# A nanobody against a Flavobacterium thioredoxin family protein

The target is a thioredoxin family protein from Flavobacterium.

Target sequence: MKKWAILCFLLVSPIIQAQTWNKDLHEAEKLAASEGKLVLLLFSVPDECDRCLQLEKNVFGSPEFLAYAKDKFILAKPDFSAAASFETKADNLLIVEKYNKDGFFPLVVILDKSRVLGAVGIYNGETPGQYVQSLKSIAGK

Starting nanobody, numbered sequentially along the chain: QVQLQESGGGLVQAGGSLRLSCAASGSIASSAFVTWYRQAPGKQREWVATMIGSSYEVYASSVEGRFTLSRDNAKNTVYLQMNSLKPEDTAVYYCNLRQGGREYWGQGTQVTVSS

The predicted pose of the binder on its target:
């Protein structure tokens, strides 16, 4: 009676975790410091800005971005909605004055302990791979 | 490229109202940052209110409930409606527009509130 040895390769699929966008930049900076990561700060008003909406859908929802970002960044997106509290709205204006003084939407700013490493400006329909390459040029491979 | 011209300032009694206008010489982007500042003599410039897009509005606590931002993009004009004016609202009011990586300032309009 010959028994066939079935070689089971355990395929460990990576678990793609849901992307968490922190509304509070200060908390995102604390978390980044504790995890040895950078902060990706996103200025976006997707309800008022088609380029913002397209960037969020096409790039930040992509497997390419998620795979690169998971070990590099804590993600921060200040809440520019009308429903934000007064305190949140006031704090967001201070963040704009510090990191987006020229009023770009969308804008992505890469931070290392509050120091600006670089920024990616207006979204022009770059593919996820092209966009991630721009992020790598600022934040490293 | 964009020039801003403010109007609507003047002398008004306490409790009165004024509407300031800020006319732009070109298009105001839908996602533009529109801000009003004011400066009283001998004081630092003070933030009054900011509008981002059409619905994100933030006011300084000293003016909240009395002042209202609005915009008319068809006329390339931004407004500051000022109600229940107080003598401490006396200042030169400046319109500021930030869009497309540029910052634009108006020349200012004087508001004087008498008691």
């Amino acid at each position: 009676m010959k028994k066939w040895a079935i070689l089971c390769f355990l395929l460990v699929s990576p678990i793609i975790q849901a992307q968490t966008w922190n509304k509070d930049l200060h908390e995102a900076e604390k978390l980044a410091a504790s995890e040895g990561k950078l902060v990706l700060l996103l200025f976006s008003v997707p309800d008022e800005c088609d380029r913002c909406l397209q960037l969020e859908k096409n790039v930040f929802g992509s497997p390419e971005f998620l795979a690169y970002a998971k070990d590099k960044f804590i993600l921060a997106k200040p809440d520019f909605s009308a429903a934000a509290s007064f305190e949140t709205k006031a704090d967001n204006l201070l963040i704009v004055e510090k990191y987006n003084k020229d009023g770009f939407f969308p804008l992505v700013v890469i931070l290392d302990k509050s120091r600006v490493l670089g920024a990616v400006g207006i979204y022009n329909g770059e593919t996820p791979g092209q966009y991630v390459q721009s992020l790598k040029s600022i934040a490293g491979k | 490229q964009v020039q801003l011209q403010e109007s609507g300032g003047g002398l008004v009694q306490a409790g009165g109202s004024l509407r300031l206008s800020c006319a732009a010489s070109g298009s105001i982007a839908s996602s533009a940052f529109v801000t009003w500042y004011r400066q009283a003599p001998g004081k630092q410039r003070e933030w009054v209110a900011t509008m981002i897009g059409s619905s994100y509005e933030v006011y300084a606590s000293s003016v909240e409930g009395r002042f209202t931002l609005s915009r008319d993009n068809a006329k390339n004009t931004v407004y500051l409606q000022m109600n229940s004016l107080k003598p401490e609202d006396t200042a030169v009011y400046y319109c500021n527009l930030r869009q497309g990586g540029r910052e634009y300032w108006g020349q200012g309009t004087q508001v004087t509130v008498s008691s």

All structures and outcomes here are computed predictions, untested by experiment.

## CDR1 and CDR3 along the target's 100–105 loop

The first mutant, F33->W, enlarges a CDR1 side chain that rests against the target's V96, G103 and F105. Computed binding goes down. The model cannot place this nanobody with confidence, so its contacts are unknown, but the larger indole ring may not fit the space available.

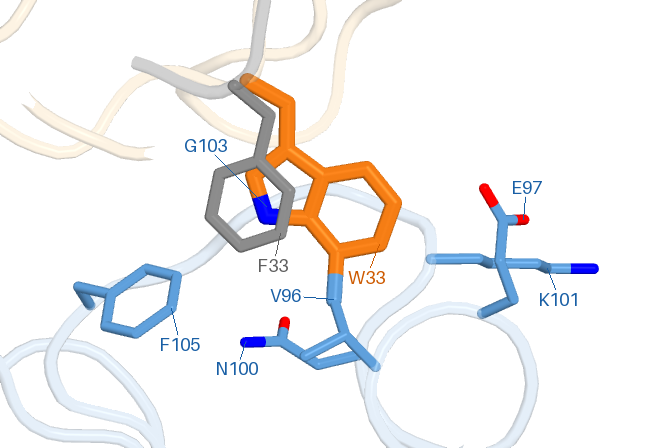
F33->W near target V96, G103 and F105, with the old side chain in gray, the new one in orange and target residues in blue. The close-ups each come from a single predicted structure, whose polar contacts are dashed; some don't hold up in repeat predictions, and the text doesn't count them.

R102->D reverses the charge of a CDR3 residue that only grazes the target's D102. Predicted binding is about the same. The aspartate is just as peripheral, probably too exposed for its charge to matter.

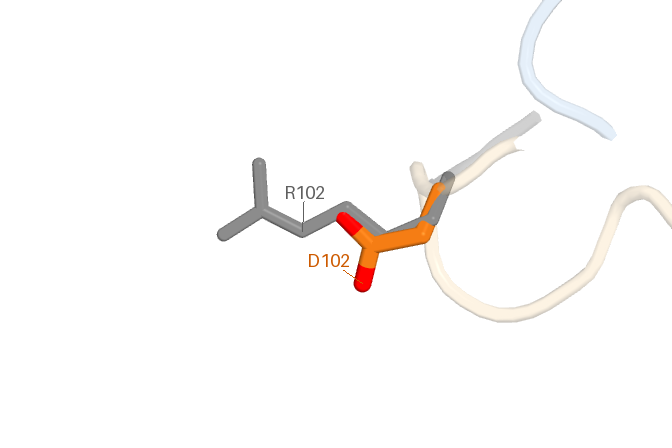
R102->D, with no target residue near enough to draw.

G100->N adds a side chain where CDR3 lightly brushes the target's G103 and F104. The mutation is predicted to improve binding, and this mutant becomes the running best. Asparagine makes the same faint contacts, which do not explain the gain; replacing a flexible glycine may steady the loop.

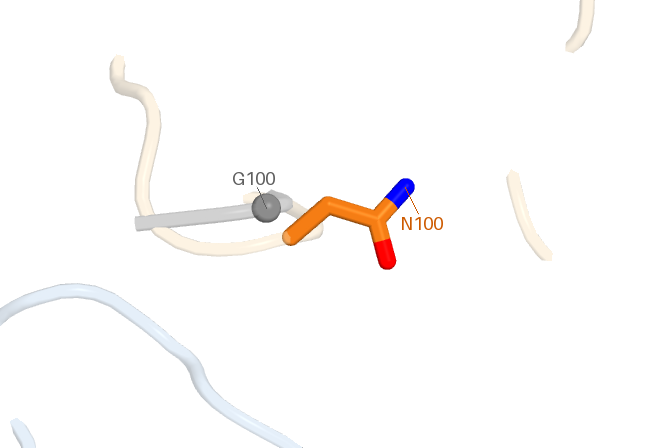
G100->N, with no target residue close enough to show.

In CDR1, S31->N replaces a serine lying against the target's F105. Computed binding holds level, and the serine stays. Asparagine skims target V45, E48, C49 and F105 without settling firmly on any of them.

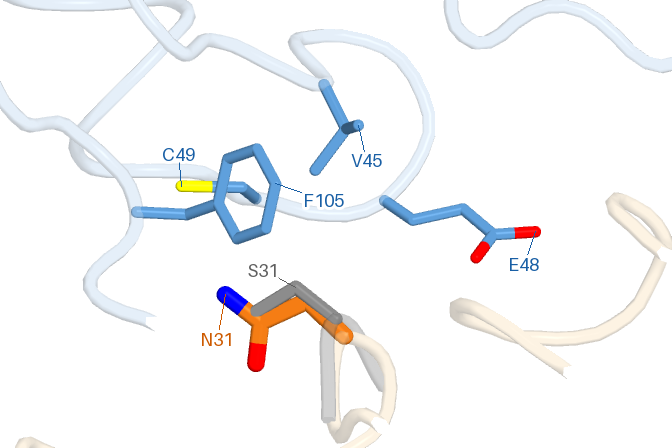
S31->N beside target V45, E48, C49 and F105.

## The aromatic surfaces facing CDR2 and CDR1

Y56->D removes a CDR2 tyrosine that packs against the target's F80, S81 and K89 and hydrogen-bonds to N92 and the backbone of K89. Computed binding goes down sharply, and no reliable pose emerges. A short, charged aspartate presumably can neither cover the nonpolar surface nor reach the tyrosine's hydrogen-bond partners.

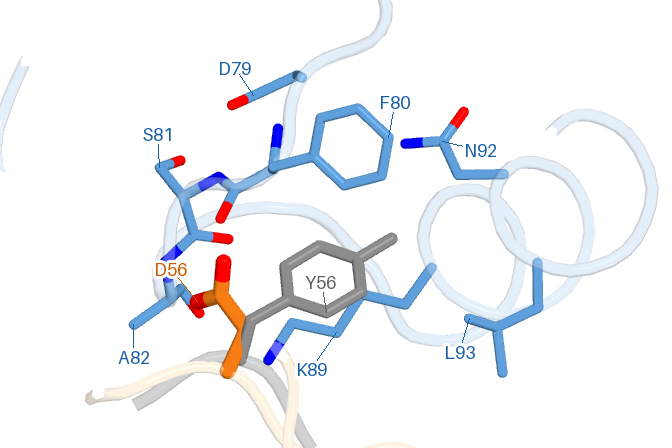
Y56->D laid onto the running best's pose, among target residues including F80, S81, K89 and N92.

S31->Y puts a ring in place of the small serine next to the target's F105. Computed binding goes up, and the tyrosine joins N100 in the running best. It packs against both C49 and F105 of the target. A broad aromatic face likely bridges these nonpolar groups in a way that serine and asparagine cannot.

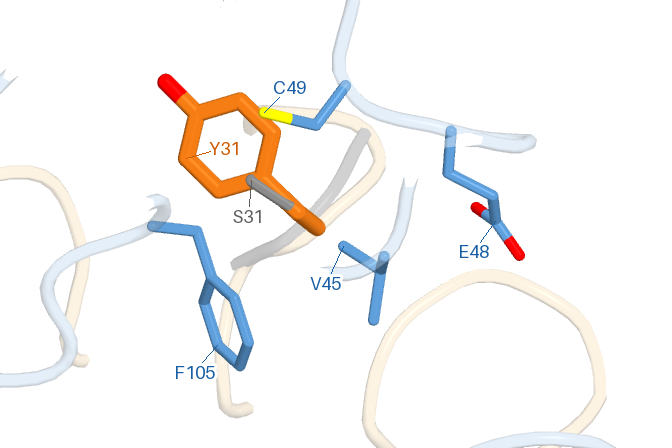
S31->Y with target V45, E48, C49 and F105.

## The rims of CDR2 and CDR3

S55->I alters a CDR2 serine in marginal contact with the target's A82 and K89. This is predicted to impair binding greatly, so the serine is retained. Isoleucine only grazes target E48 and A82, and the binder's Y31 loses its packing against C49. The branched side chain may distort the CDR2 turn and shift the nanobody, showing how a residue with little contact could still matter.

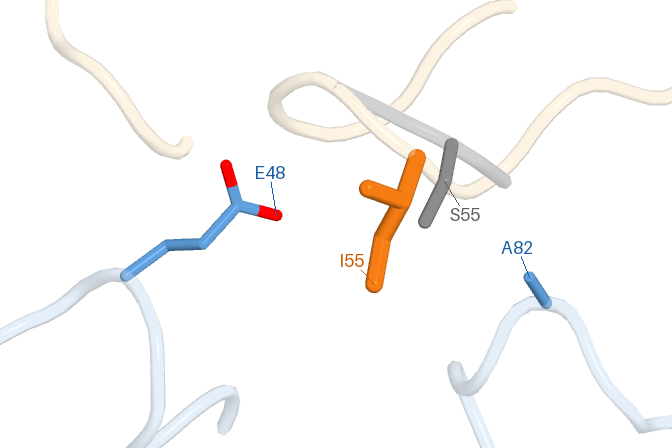
S55->I near target E48 and A82.

Q99->N shortens a CDR3 residue that just reaches the target's D102 and G103. Computed binding hardly moves, and the mutation is not kept. Its own contacts remain faint. Elsewhere, the binder's Y31 gains packing against target V45, while the binder's N100 packs against F104 and hydrogen-bonds to the backbone of F105. Extra contacts in a model do not always bring a predicted gain.

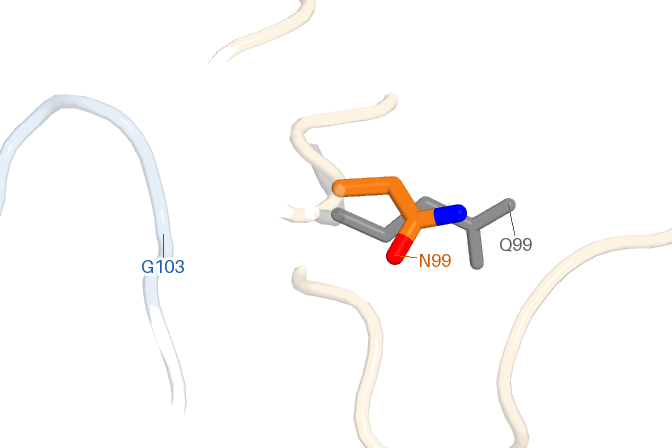
Q99->N beside target G103.

R102->N trades the arginine at the fringe of the target's D102 for a neutral amide. Again, predicted binding is essentially unchanged. Asparagine makes the same glancing contact, consistent with a position that faces mostly solvent.

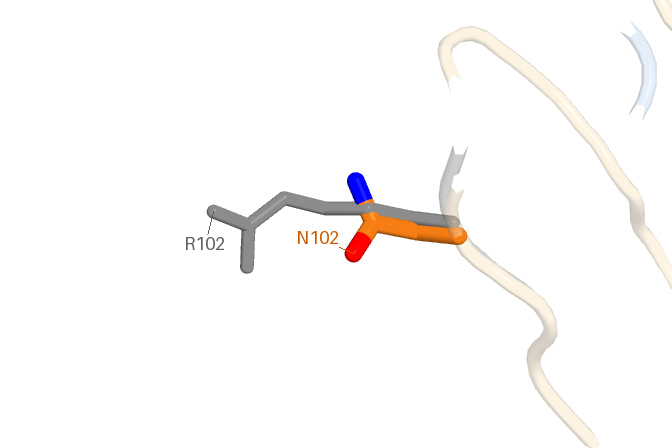
R102->N, with no target residue within drawing range.

E57->T takes a negative charge from CDR2, where the glutamate makes only slight contact with the target's K89. The mutation has no clear effect on computed binding, and the running best stands. Threonine touches K89 just as lightly, suggesting that the glutamate's charge adds little.

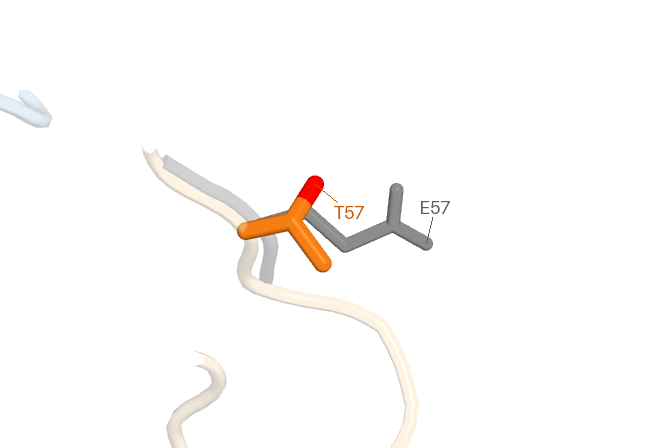
E57->T, with no target residue near enough to appear.

## The hydrophobic center and the contact with target E48

F33->I substitutes a smaller, branched side chain for the ring against the target's V96, G103 and F105. Computed binding goes up by a large margin, and the running best now carries S31->Y/F33->I/G100->N. Isoleucine keeps the packing on G103 and F105 but gives up V96.

CDR2 also resettles. The binder's S55 now packs against target A82, and its Y56 gains a hydrogen bond to the backbone of L93 while losing its packing on S81 and its bond to N92. With isoleucine ahead of phenylalanine, and phenylalanine ahead of tryptophan, the likely explanation is that less bulk here lets the whole face seat better.

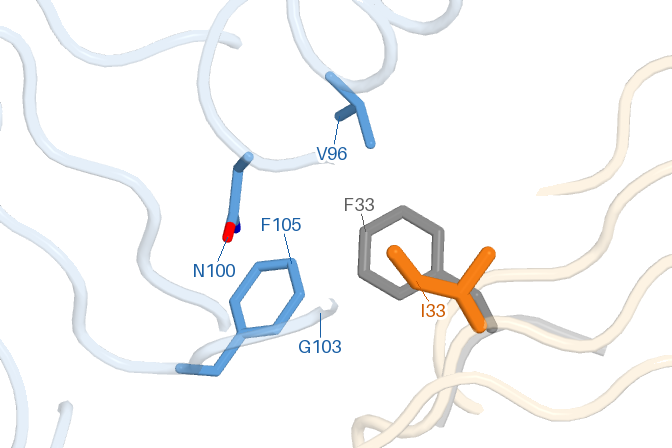
F33->I among target V96, N100, G103 and F105.

S30->N changes a CDR1 serine that lies against the target's E48 and hydrogen-bonds to its backbone. Computed binding stays about level, and the running best is unchanged. Asparagine keeps the packing without the hydrogen bond, so that bond alone appears dispensable.

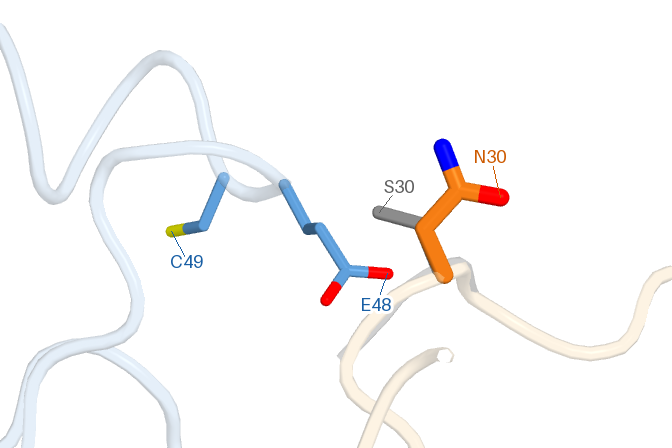
S30->N next to target E48 and C49.

T50->I makes a CDR2 residue that rests on the target's L93 larger and more hydrophobic. Computed binding goes down steeply, so threonine remains. Isoleucine still packs against L93, but the binder's I33 loses target G103, S55 loses A82, and Y56 swaps its bond to the L93 backbone for the earlier one to N92. This undoes much of the rearrangement seen with F33->I, suggesting that the added bulk props the surfaces apart.

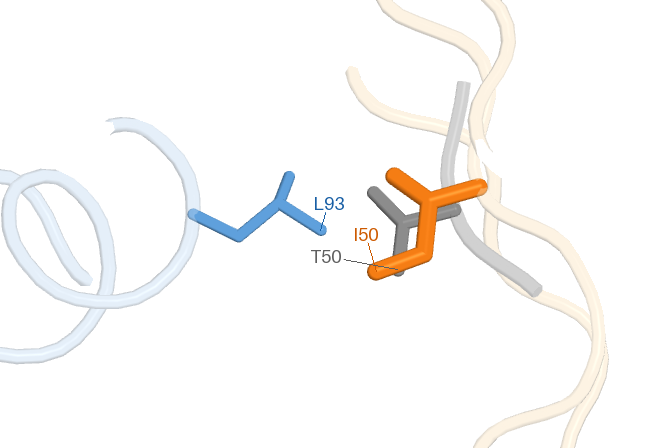
T50->I against target L93.

## Polar positions around the edge

N100->D introduces a charge at the binder's N100, which in the running best forms a backbone-to-backbone hydrogen bond with target G103. Predicted binding is little changed, and asparagine stays. Aspartate preserves that bond and adds a salt bridge to the target's R51. The cost of stripping water from the two charges may offset their attraction.

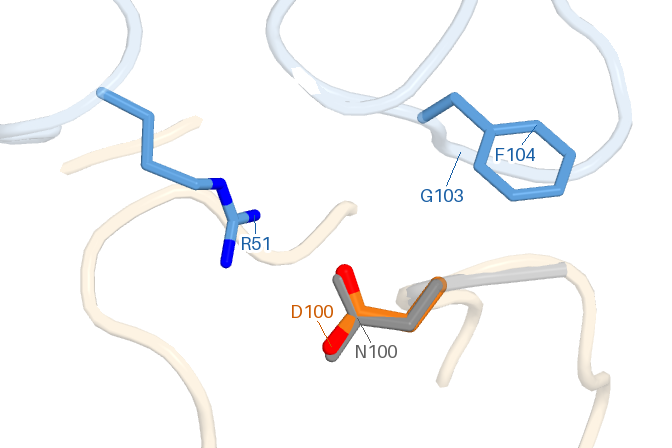
N100->D with target R51, G103 and F104.

R102->S shrinks the CDR3 arginine that skirts the target's D102. Computed binding is once more about the same, and the mutation is not adopted. Serine is equally remote, and the similar results for four residues suggest that this side chain plays little part in recognition.

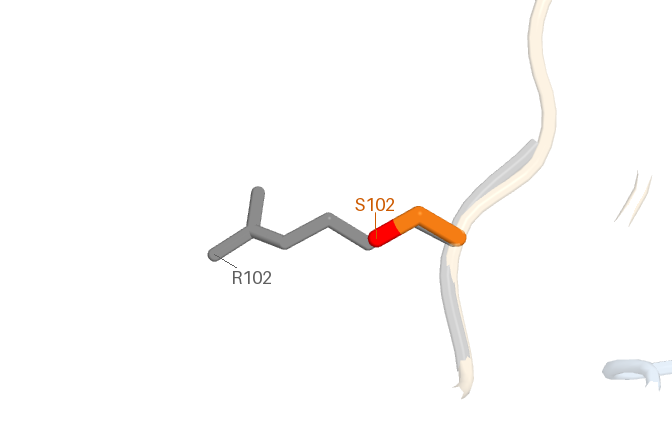
R102->S, with no target residue close enough to be drawn.

S30->Y places an aromatic ring where serine packs against the target's E48 and bonds to its backbone. The mutation is predicted to impair binding and is dropped. Tyrosine loses the hydrogen bond and most of the packing. Since asparagine loses the same bond without penalty, a poor fit of the large ring is the likelier cause.

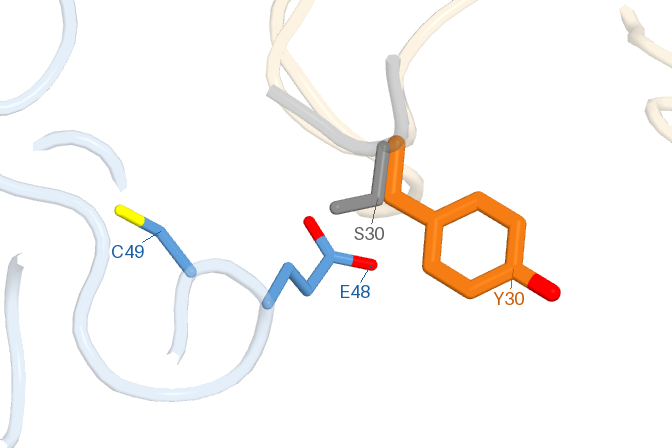
S30->Y near target E48 and C49.

## What the target wants from a binder

The best design overall is S31->Y/F33->I/G100->N. Its computed binding is far better than that of the starting nanobody, and its interface is modelled with confidence.

Final sequence: QVQLQESGGGLVQAGGSLRLSCAASGSIASYAIVTWYRQAPGKQREWVATMIGSSYEVYASSVEGRFTLSRDNAKNTVYLQMNSLKPEDTAVYYCNLRQNGREYWGQGTQVTVSS

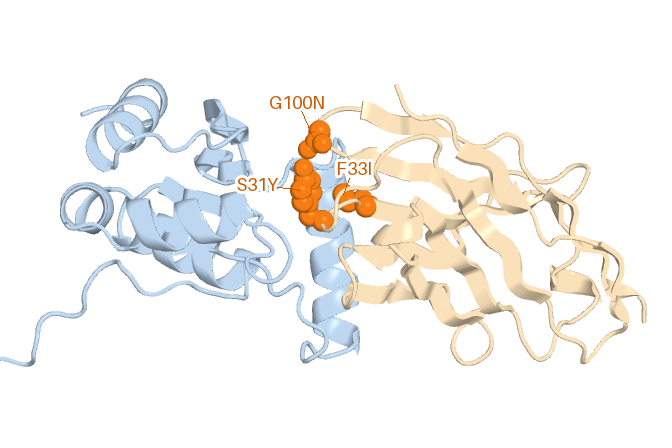
The whole final complex, with the target in pale blue, the nanobody in pale orange and the side chains that differ from the start as orange spheres.

The predictions favor closely sized side chains over the target's nonpolar surface. Binder position 31 does best with tyrosine spanning target C49 and F105, and position 33 with a compact hydrophobic residue, isoleucine, against G103 and F105. Position 56 favors keeping its tyrosine, which covers target F80 and K89 and bonds to the backbones of K89 and L93. Threonine suits position 50, against target L93. The binder's W47 and V58 also meet L93, and its I52 meets F80 and F105, though these three are not varied.

Around this core, the predictions favor small polar residues: serine at binder position 55, serine or asparagine at 30, and asparagine or aspartate at 100. The binder's N100 and G101 pair backbone to backbone with target G103 and D102. Its S54 hydrogen-bonds to target E48, and its R98 forms a salt bridge with E97, although neither is tested by mutation. Binder positions 57, 99 and 102 tolerate the substitutions tried.

The predictions disfavor aspartate in place of the binder's Y56, and extra bulk at positions 30, 33, 50 and 55 in the form of tyrosine, tryptophan or isoleucine as tried there. Against this target, a good fit appears to count for more than added size or charge.